User: The target is a CENP-V/GFA domain-containing protein from Agaricomycetes.

Target sequence: MSTQEQEPVITGGCFCGGARYEVRGKPVLSAYCHCTLCQRFNAAAFIHTIHFPASSFKWTTAEDNLQTYVVPTKPWKTRFRCKNCGVAVAGHNGRRDKRSIWGGQLDRETEGGRIKNWDIVKPSAHIFYETRMLDVNDGLSKWAGYEGDSERLG

Starting binder, the first reference: GKKEERRKLEKRAKELQLLLQEIAKEEKEEQIRIARLQEEIGAAPSKELKAQLAMAQFKLGEAMEEYGKKAKEYAEVAKKLAQ

This is the structural model for those sequences.
């Protein structure tokens, strides 16, 4: 029984290739996050955030190519950037033992094509929607916090 | 190597100390909420207040379990650092 048939491998990384990773299996969360940390850290209105168990994630490039930032008010949260191109590439939650990655950085089937394994990583909801910069009418549920664990807004 | 492994253990130990403090704070907050809800229910029972009490009691139990797990992990990390 092969790992490819039962446990897909998802790959991604920064712009320049200096910080790359792989994750195995299914995410524990995949959503469009509108929280202000995501907005500031990624310079975006919202971001496709995907959480995996930390044990499912590994860097495939040297870790000394990473700049780390520990969030001062939540020191179990670490953010990673590539030292060469400056792009944010991952986050870590040491309390929940989860690694976060961003869908826009995942490898595509072809240049300009669809994200590999989209059916596994596609988002199911909008989370932290109260701080949104725009209304999104895409048919996905909207939540004040995490999906299923907060007030549903739409 | 051995130097890198020790660095990772030291980082995790500090992280766990801060997590234990945060979880303990959350336990205290739920204990206060439970006491307030019990007083309110005693004065004027309602289905909504009883549901809120049940949720607070559940959250306290989850925090206590999390504290225990993190405390065990901290002890293991501290043991490795003492080697």
């Amino acid at each position: 029984m092969s790992t490819q048939e039962q446990e897909p491998v998802i790959t991604g990384g920064c712009f320049c290739g200096g910080a790359r990773y792989e994750v195995r299996g299914k995410p524990v969360l995949s959503a469009y996050c509108h929280c202000t940390l995501c907005q500031r850290f990624n310079a975006a209105a919202f971001i496709h955030t995907i959480h995996f168990p930390a044990s499912s994630f590994k860097w495939t490039t040297a870790e000394d190519n990473l700049q780390t930032y520990v969030v001062p008010t939540k020191p179990w949260k670490t953010r990673f950037r590539c030292k060469n191109c400056g792009v944010a590439v991952a986050g870590h939650n040491g309390r929940r033992d989860k690694r976060s990655i961003w869908g826009g950085q995942l490898d595509r089937e072809t240049e300009g094509g669809r994200i590999k394994n989209w059916d596994i990583v596609k988002p199911s909801a909008h989370i932290f929607y109260e701080t949104r910069m725009l209304d999104v009418n895409d048919g996905l549920s909207k939540w004040a916090g995490y999906e299923g664990d907060s007030e549903r807004l739409g | 190597g051995k130097k890198e492994e020790r660095r990772k253990l030291e980082k995790r130990a500090k992280e766990l100390q801060l997590l234990l403090q945060e979880i303990a704070k959350e336990e205290k907050e739920e204990q206060i909420r439970i006491a307030r809800l019990q007083e309110e229910i005693g004065a004027a029972p309602s289905k909504e207040l009883k549901a809120q009490l049940a949720m607070a009691q559940f959250k306290l139990g989850e925090a206590m379990e999390e504290y225990g797990k993190k405390a065990k992990e901290y002890a293991e990390v501290a043991k490795k650092l003492a080697q």

Structures and outcomes here are computed, with each verdict coming from a predicted interface rather than an experiment.

The first mutant changes the binder's E to L at position 15 and E to Y at position 66. E15 rests on target W76, and E66 forms salt bridges with target R95 and R96. What happens?

Expert: It scores far below the reference and cannot be placed reliably. Losing the salt bridges may matter, but neither mutation is isolated.

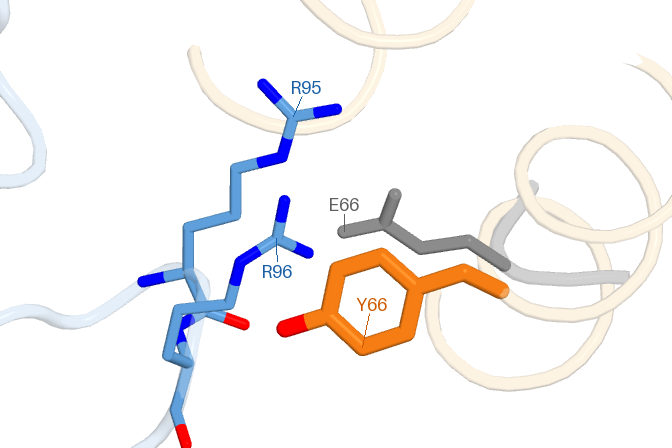
E to Y at position 66, overlaid on the reference pose, with the old side chain gray, the new orange, and target R95 and R96 blue. Throughout, dashed lines are the polar contacts of just the one model drawn; some don't hold up in repeat predictions, and the text doesn't count them.

User: What about E to G at position 29? Binder E29 has no stable contact.

Expert: This is expected to help and becomes the reference. The binder shifts: G29 grazes target D149, while binder L18, E26 and I32 gain contacts with target T73, R96 and D149, respectively. Removing an acid near D149 may allow a closer approach.

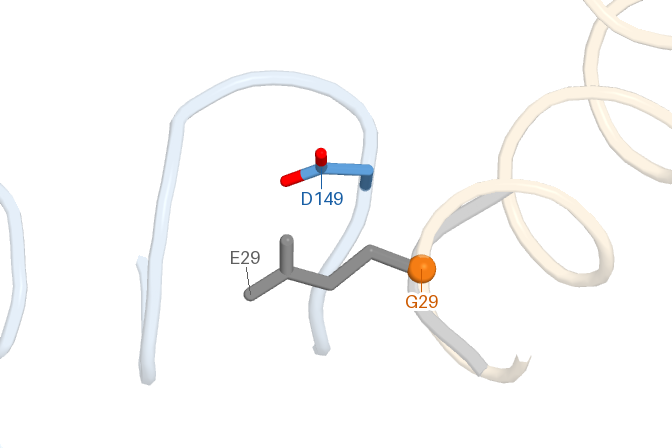
E to G at position 29, near target D149.

User: And L to N at position 19? Binder L19 lies against target W76 and R95.

Expert: The modelled interface deteriorates sharply, leaving no dependable pose. Polar asparagine probably cannot replace leucine's hydrophobic packing.

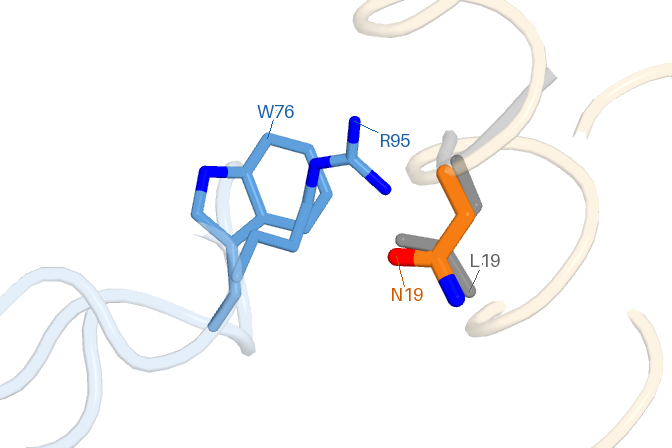
L to N at position 19, overlaid beside target W76 and R95.

User: Take L to F at position 18 with R to T at position 33. L18 touches target T73 and P75; R33 meets target G148 and D149 and hydrogen-bonds to the backbone of target E147.

Expert: The pair is computed to be very unfavorable. Its placement is uncertain, so contacts cannot show which mutation is responsible.

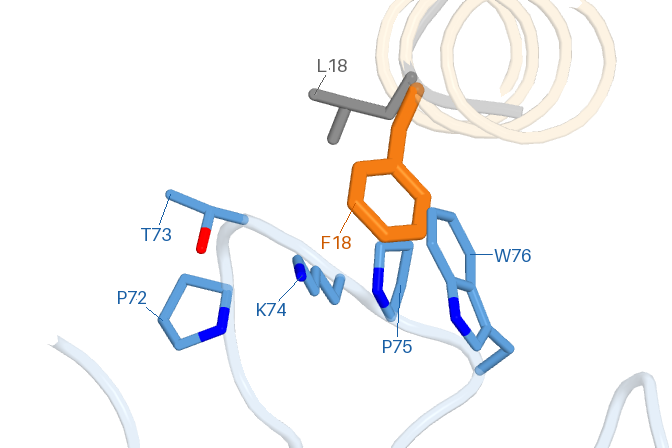
L to F at position 18, overlaid beside target P72 through W76.

User: How about L to R at position 18 and E to A at position 66? L18 contacts target T73 and P75, and E66 pairs with target R95.

Expert: That scores far below the reference, without a convincing pose. Adding a positive charge and removing a negative one may both suit this basic patch poorly.

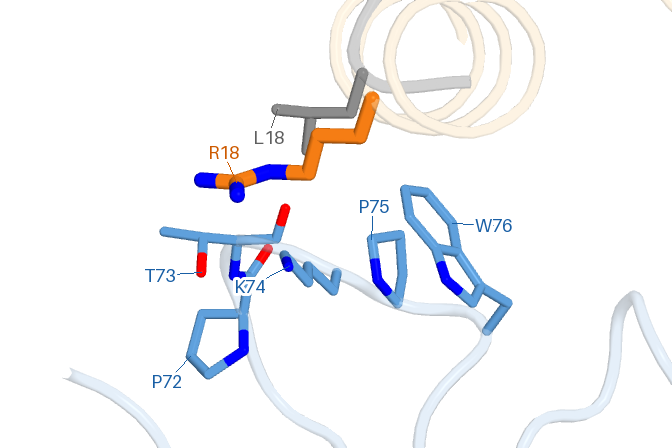
L to R at position 18, overlaid beside target P72 through W76.

User: Consider E to Y at position 15 and E to L at position 30. E15 only brushes target P75, and binder E30 has no steady partner.

Expert: The modelled interface improves, and both mutations enter the reference. Y15 packs against target P75 and W76, while L30 makes no lasting contact. The pose shifts, trading some contacts for others, including a salt bridge from binder K59 to target D149. Ring packing is a plausible cause, though tyrosine is not tested alone.

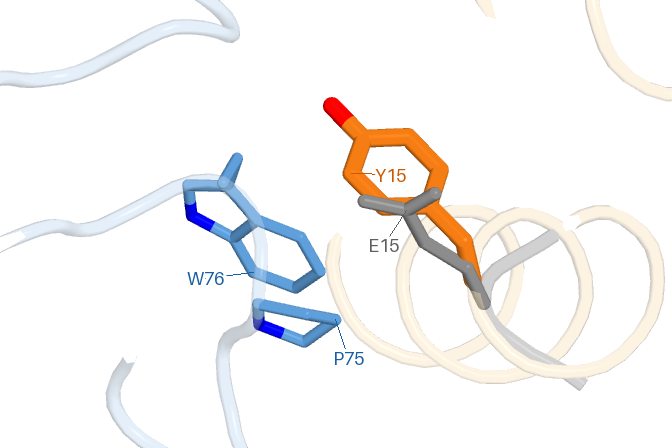
E to Y at position 15, beside target P75 and W76.

User: What of Y to L at position 15 with I to E at position 23? Y15 sits on target P75 and W76, and I23 grazes target R95.

Expert: This is expected to hurt badly, and no reliable pose emerges. The missing ring, the new charge or both could be responsible.

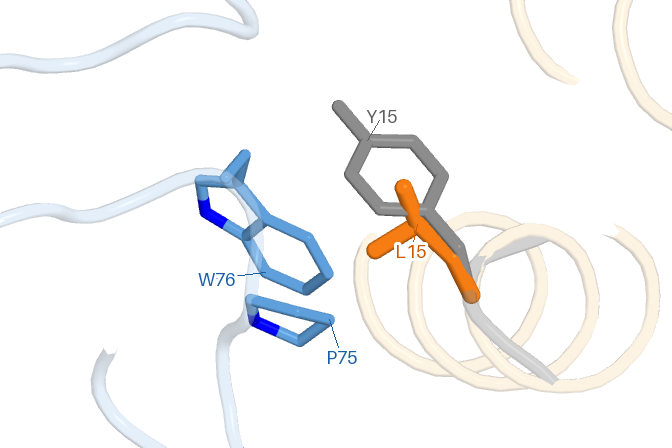
Y to L at position 15, overlaid beside target P75 and W76.

User: And L to A at position 18? Binder L18 now contacts target P75 and W76.

Expert: It scores below the reference. Alanine keeps P75 but seems too short to reach W76.

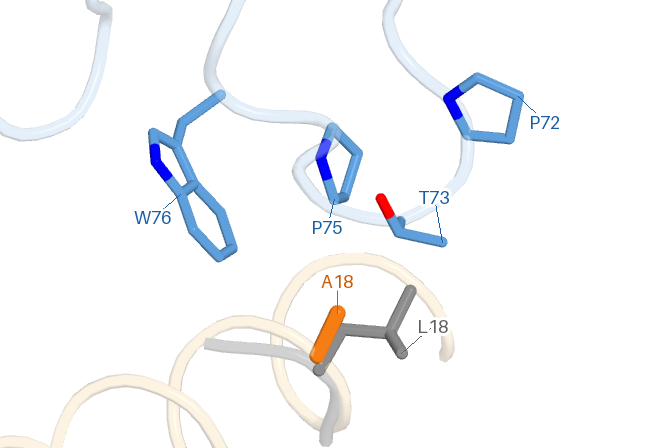
L to A at position 18, near target P75 and W76.

User: Suppose L to A at position 18 comes with E to V at position 22. Like L18, binder E22 touches target W76, and it forms a salt bridge with target K74.

Expert: Together they score far below the reference. A18 keeps target P75 and V22 keeps W76, but the salt bridges to target K74 and D149 disappear. The drop exceeds that for alanine alone, suggesting valine adds a cost through lost charge pairing.

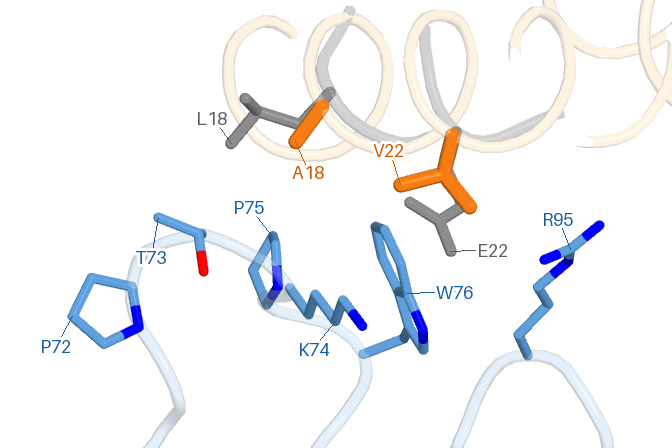
L to A at position 18 and E to V at position 22, near target K74, P75 and W76.

User: What about L to K at position 18 and R to A at position 33? L18 meets target P75 and W76; R33 lies on target D149 and S150, hydrogen-bonding to the latter's backbone.

Expert: The combination is computed to be strongly unfavorable. No trustworthy pose remains, perhaps because contacts with two target loops are disturbed at once.

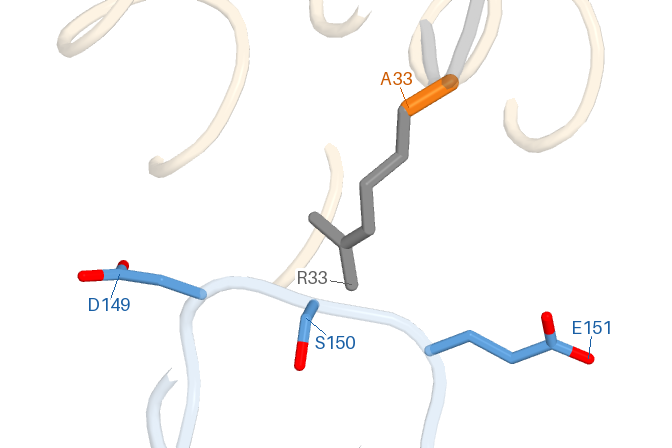
R to A at position 33, overlaid beside target D149, S150 and E151.

User: How does E to N at position 22 fare, given E22's contacts with target K74 and W76?

Expert: It is expected to hurt. Asparagine retains W76 and hydrogen-bonds to target R95, which apparently does not make up for the lost K74 salt bridge.

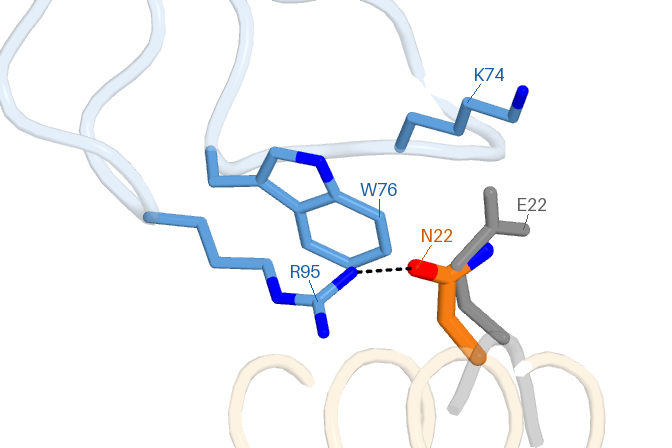
E to N at position 22, near target K74, W76 and R95.

User: And L to Y at position 19 with E to D at position 22? L19 touches target W76 and R95, and E22 touches target K74 and W76.

Expert: This mutant scores about level, so the reference stays. Y19 keeps leucine's partners, while D22 holds W76 and moves its salt bridge to target R95. Preserving bulk and charge may explain the tolerance.

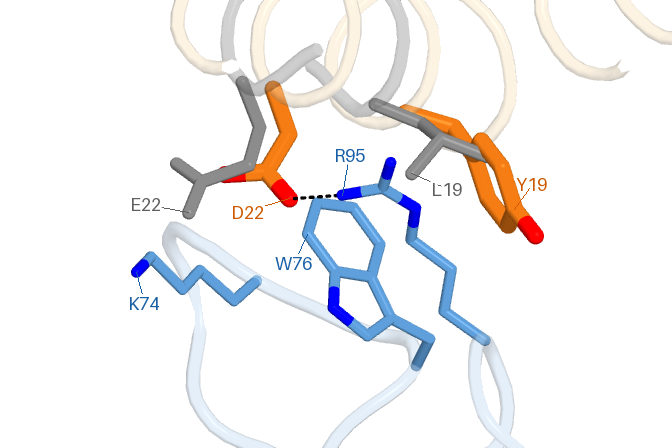
L to Y at position 19 and E to D at position 22, near target K74, W76 and R95.

User: What about L to Q at position 18, where leucine rests on target P75 and W76?

Expert: The modelled interface deteriorates. Glutamine keeps P75 and hydrogen-bonds to the backbone of target P72, but loses W76, which is probably the more valuable contact.

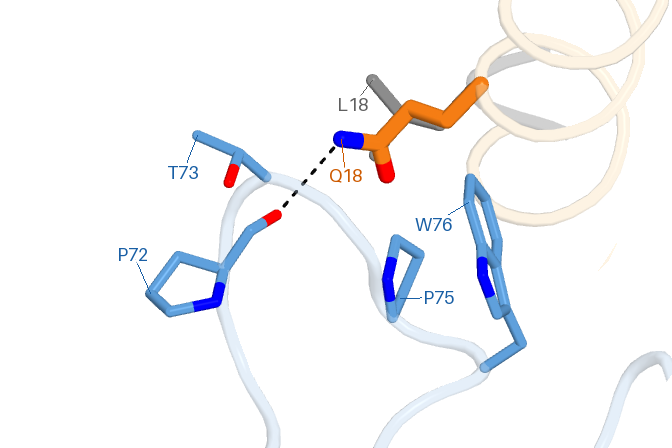
L to Q at position 18, near target P72, P75 and W76.

User: Take E to K at position 66. Binder E66 lies against target R95 and forms a salt bridge with it.

Expert: It scores far below the reference, with no dependable placement. Lysine likely repels the arginine that glutamate attracts.

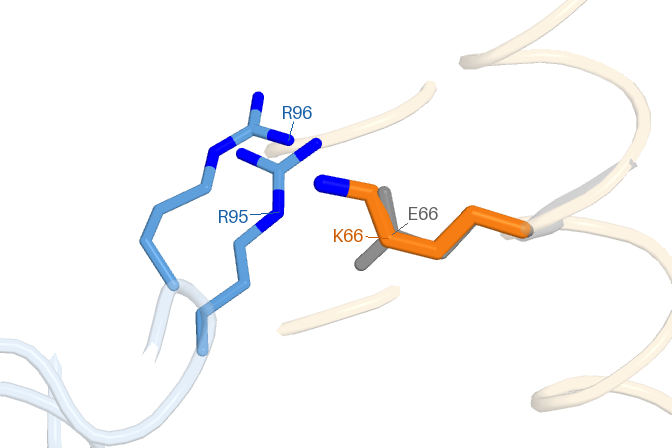
E to K at position 66, overlaid beside target R95 and R96.

User: And E to L at position 66, replacing that same partner of target R95?

Expert: That is computed to be very unfavorable too. Leucine only brushes R95, suggesting that this position needs a negative charge.

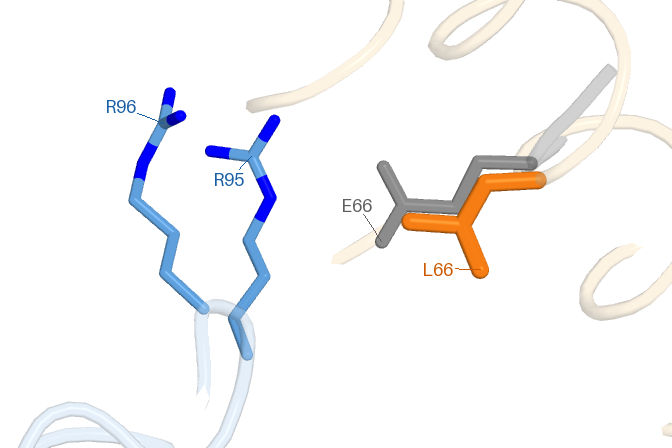
E to L at position 66, near target R95 and R96.

User: How about R to Q at position 36? Binder R36 has no consistent contact.

Expert: The modelled interface improves greatly, making this the reference. Q36 packs against target E151 and R152 and hydrogen-bonds to R152's backbone. Binder L18, L30 and I32 also gain target T73, D149 and E151, respectively. Glutamine may supply a well-placed amide while relieving repulsion from R152.

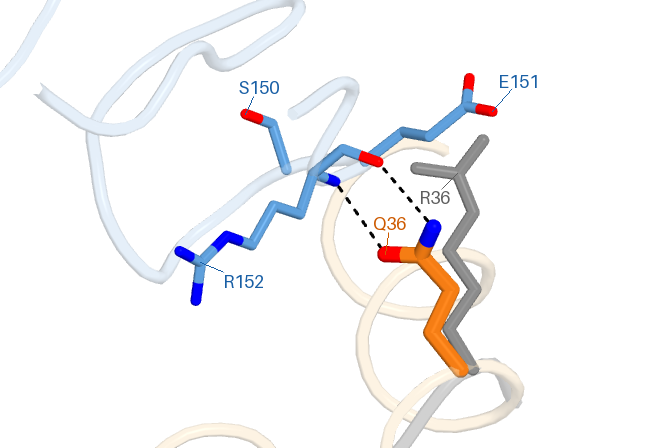
R to Q at position 36, near target S150, E151 and R152.

User: What of Q to M at position 36, given Q36's contacts with target E151 and R152?

Expert: It is expected to hurt considerably. Methionine just grazes E151, and binder E26 ends up near the like-charged target D149. Losing the amide's hydrogen bond is a likely cause.

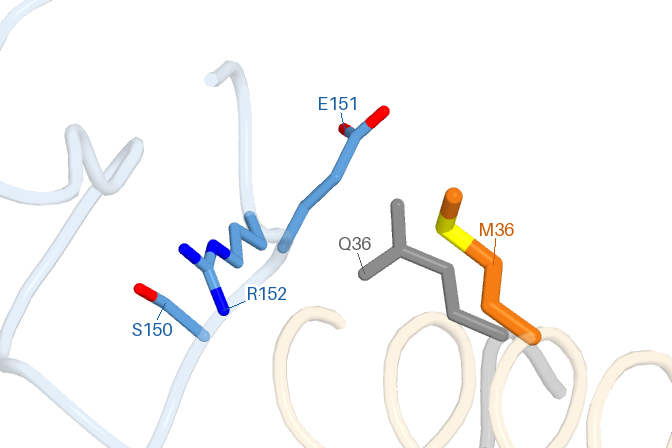
Q to M at position 36, near target S150, E151 and R152.

User: And R to Q at position 33? Binder R33 rests on target W143 and S150, close to the positive target R152.

Expert: This scores far below the reference. Q33 touches target W143, G148 and S150, but binder Q36 loses target E151. Arginine may help position this loop despite the nearby charge, though the contacts do not fully explain so large a drop.

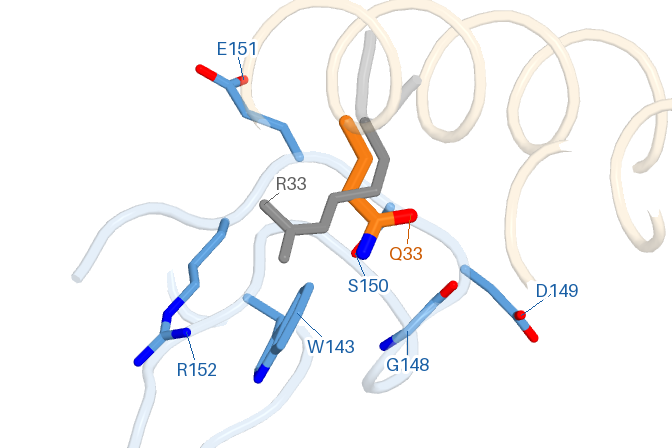
R to Q at position 33, near target W143, G148, S150 and R152.

User: Which design comes out best, and what does this target want?

Expert: The best carries E to Y at position 15, E to G at position 29, E to L at position 30 and R to Q at position 36. It scores far above the start, with a confidently predicted interface.

Its sequence: GKKEERRKLEKRAKYLQLLLQEIAKEEKGLQIRIAQLQEEIGAAPSKELKAQLAMAQFKLGEAMEEYGKKAKEYAEVAKKLAQ

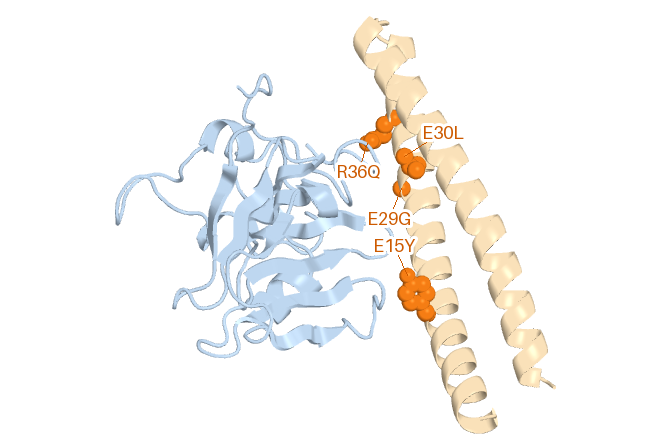
The final complex, with the target pale blue, the binder pale orange and side chains that differ from the start as orange spheres.

The predictions favor substantial hydrophobic side chains on the binder's first helix around target P75 and W76: tyrosine at 15 and leucines at 18 and 19. They also favor acids at binder positions 22, 26 and 66, facing target K74, R95 and R96, although E26 is supported by contacts alone. Tyrosine at 19 and aspartate at 22 are tolerated together.

Along target D149 to R152, the preferred binder has glycine at 29, arginine at 33 and glutamine at 36. Binder L30, I32 and K59 add contacts whose individual value is untested.

The predictions argue against small or polar residues at binder position 18, asparagine at 19, losing the acid at 22 or 66, glutamate at 29, shortening R33, and arginine or methionine at 36.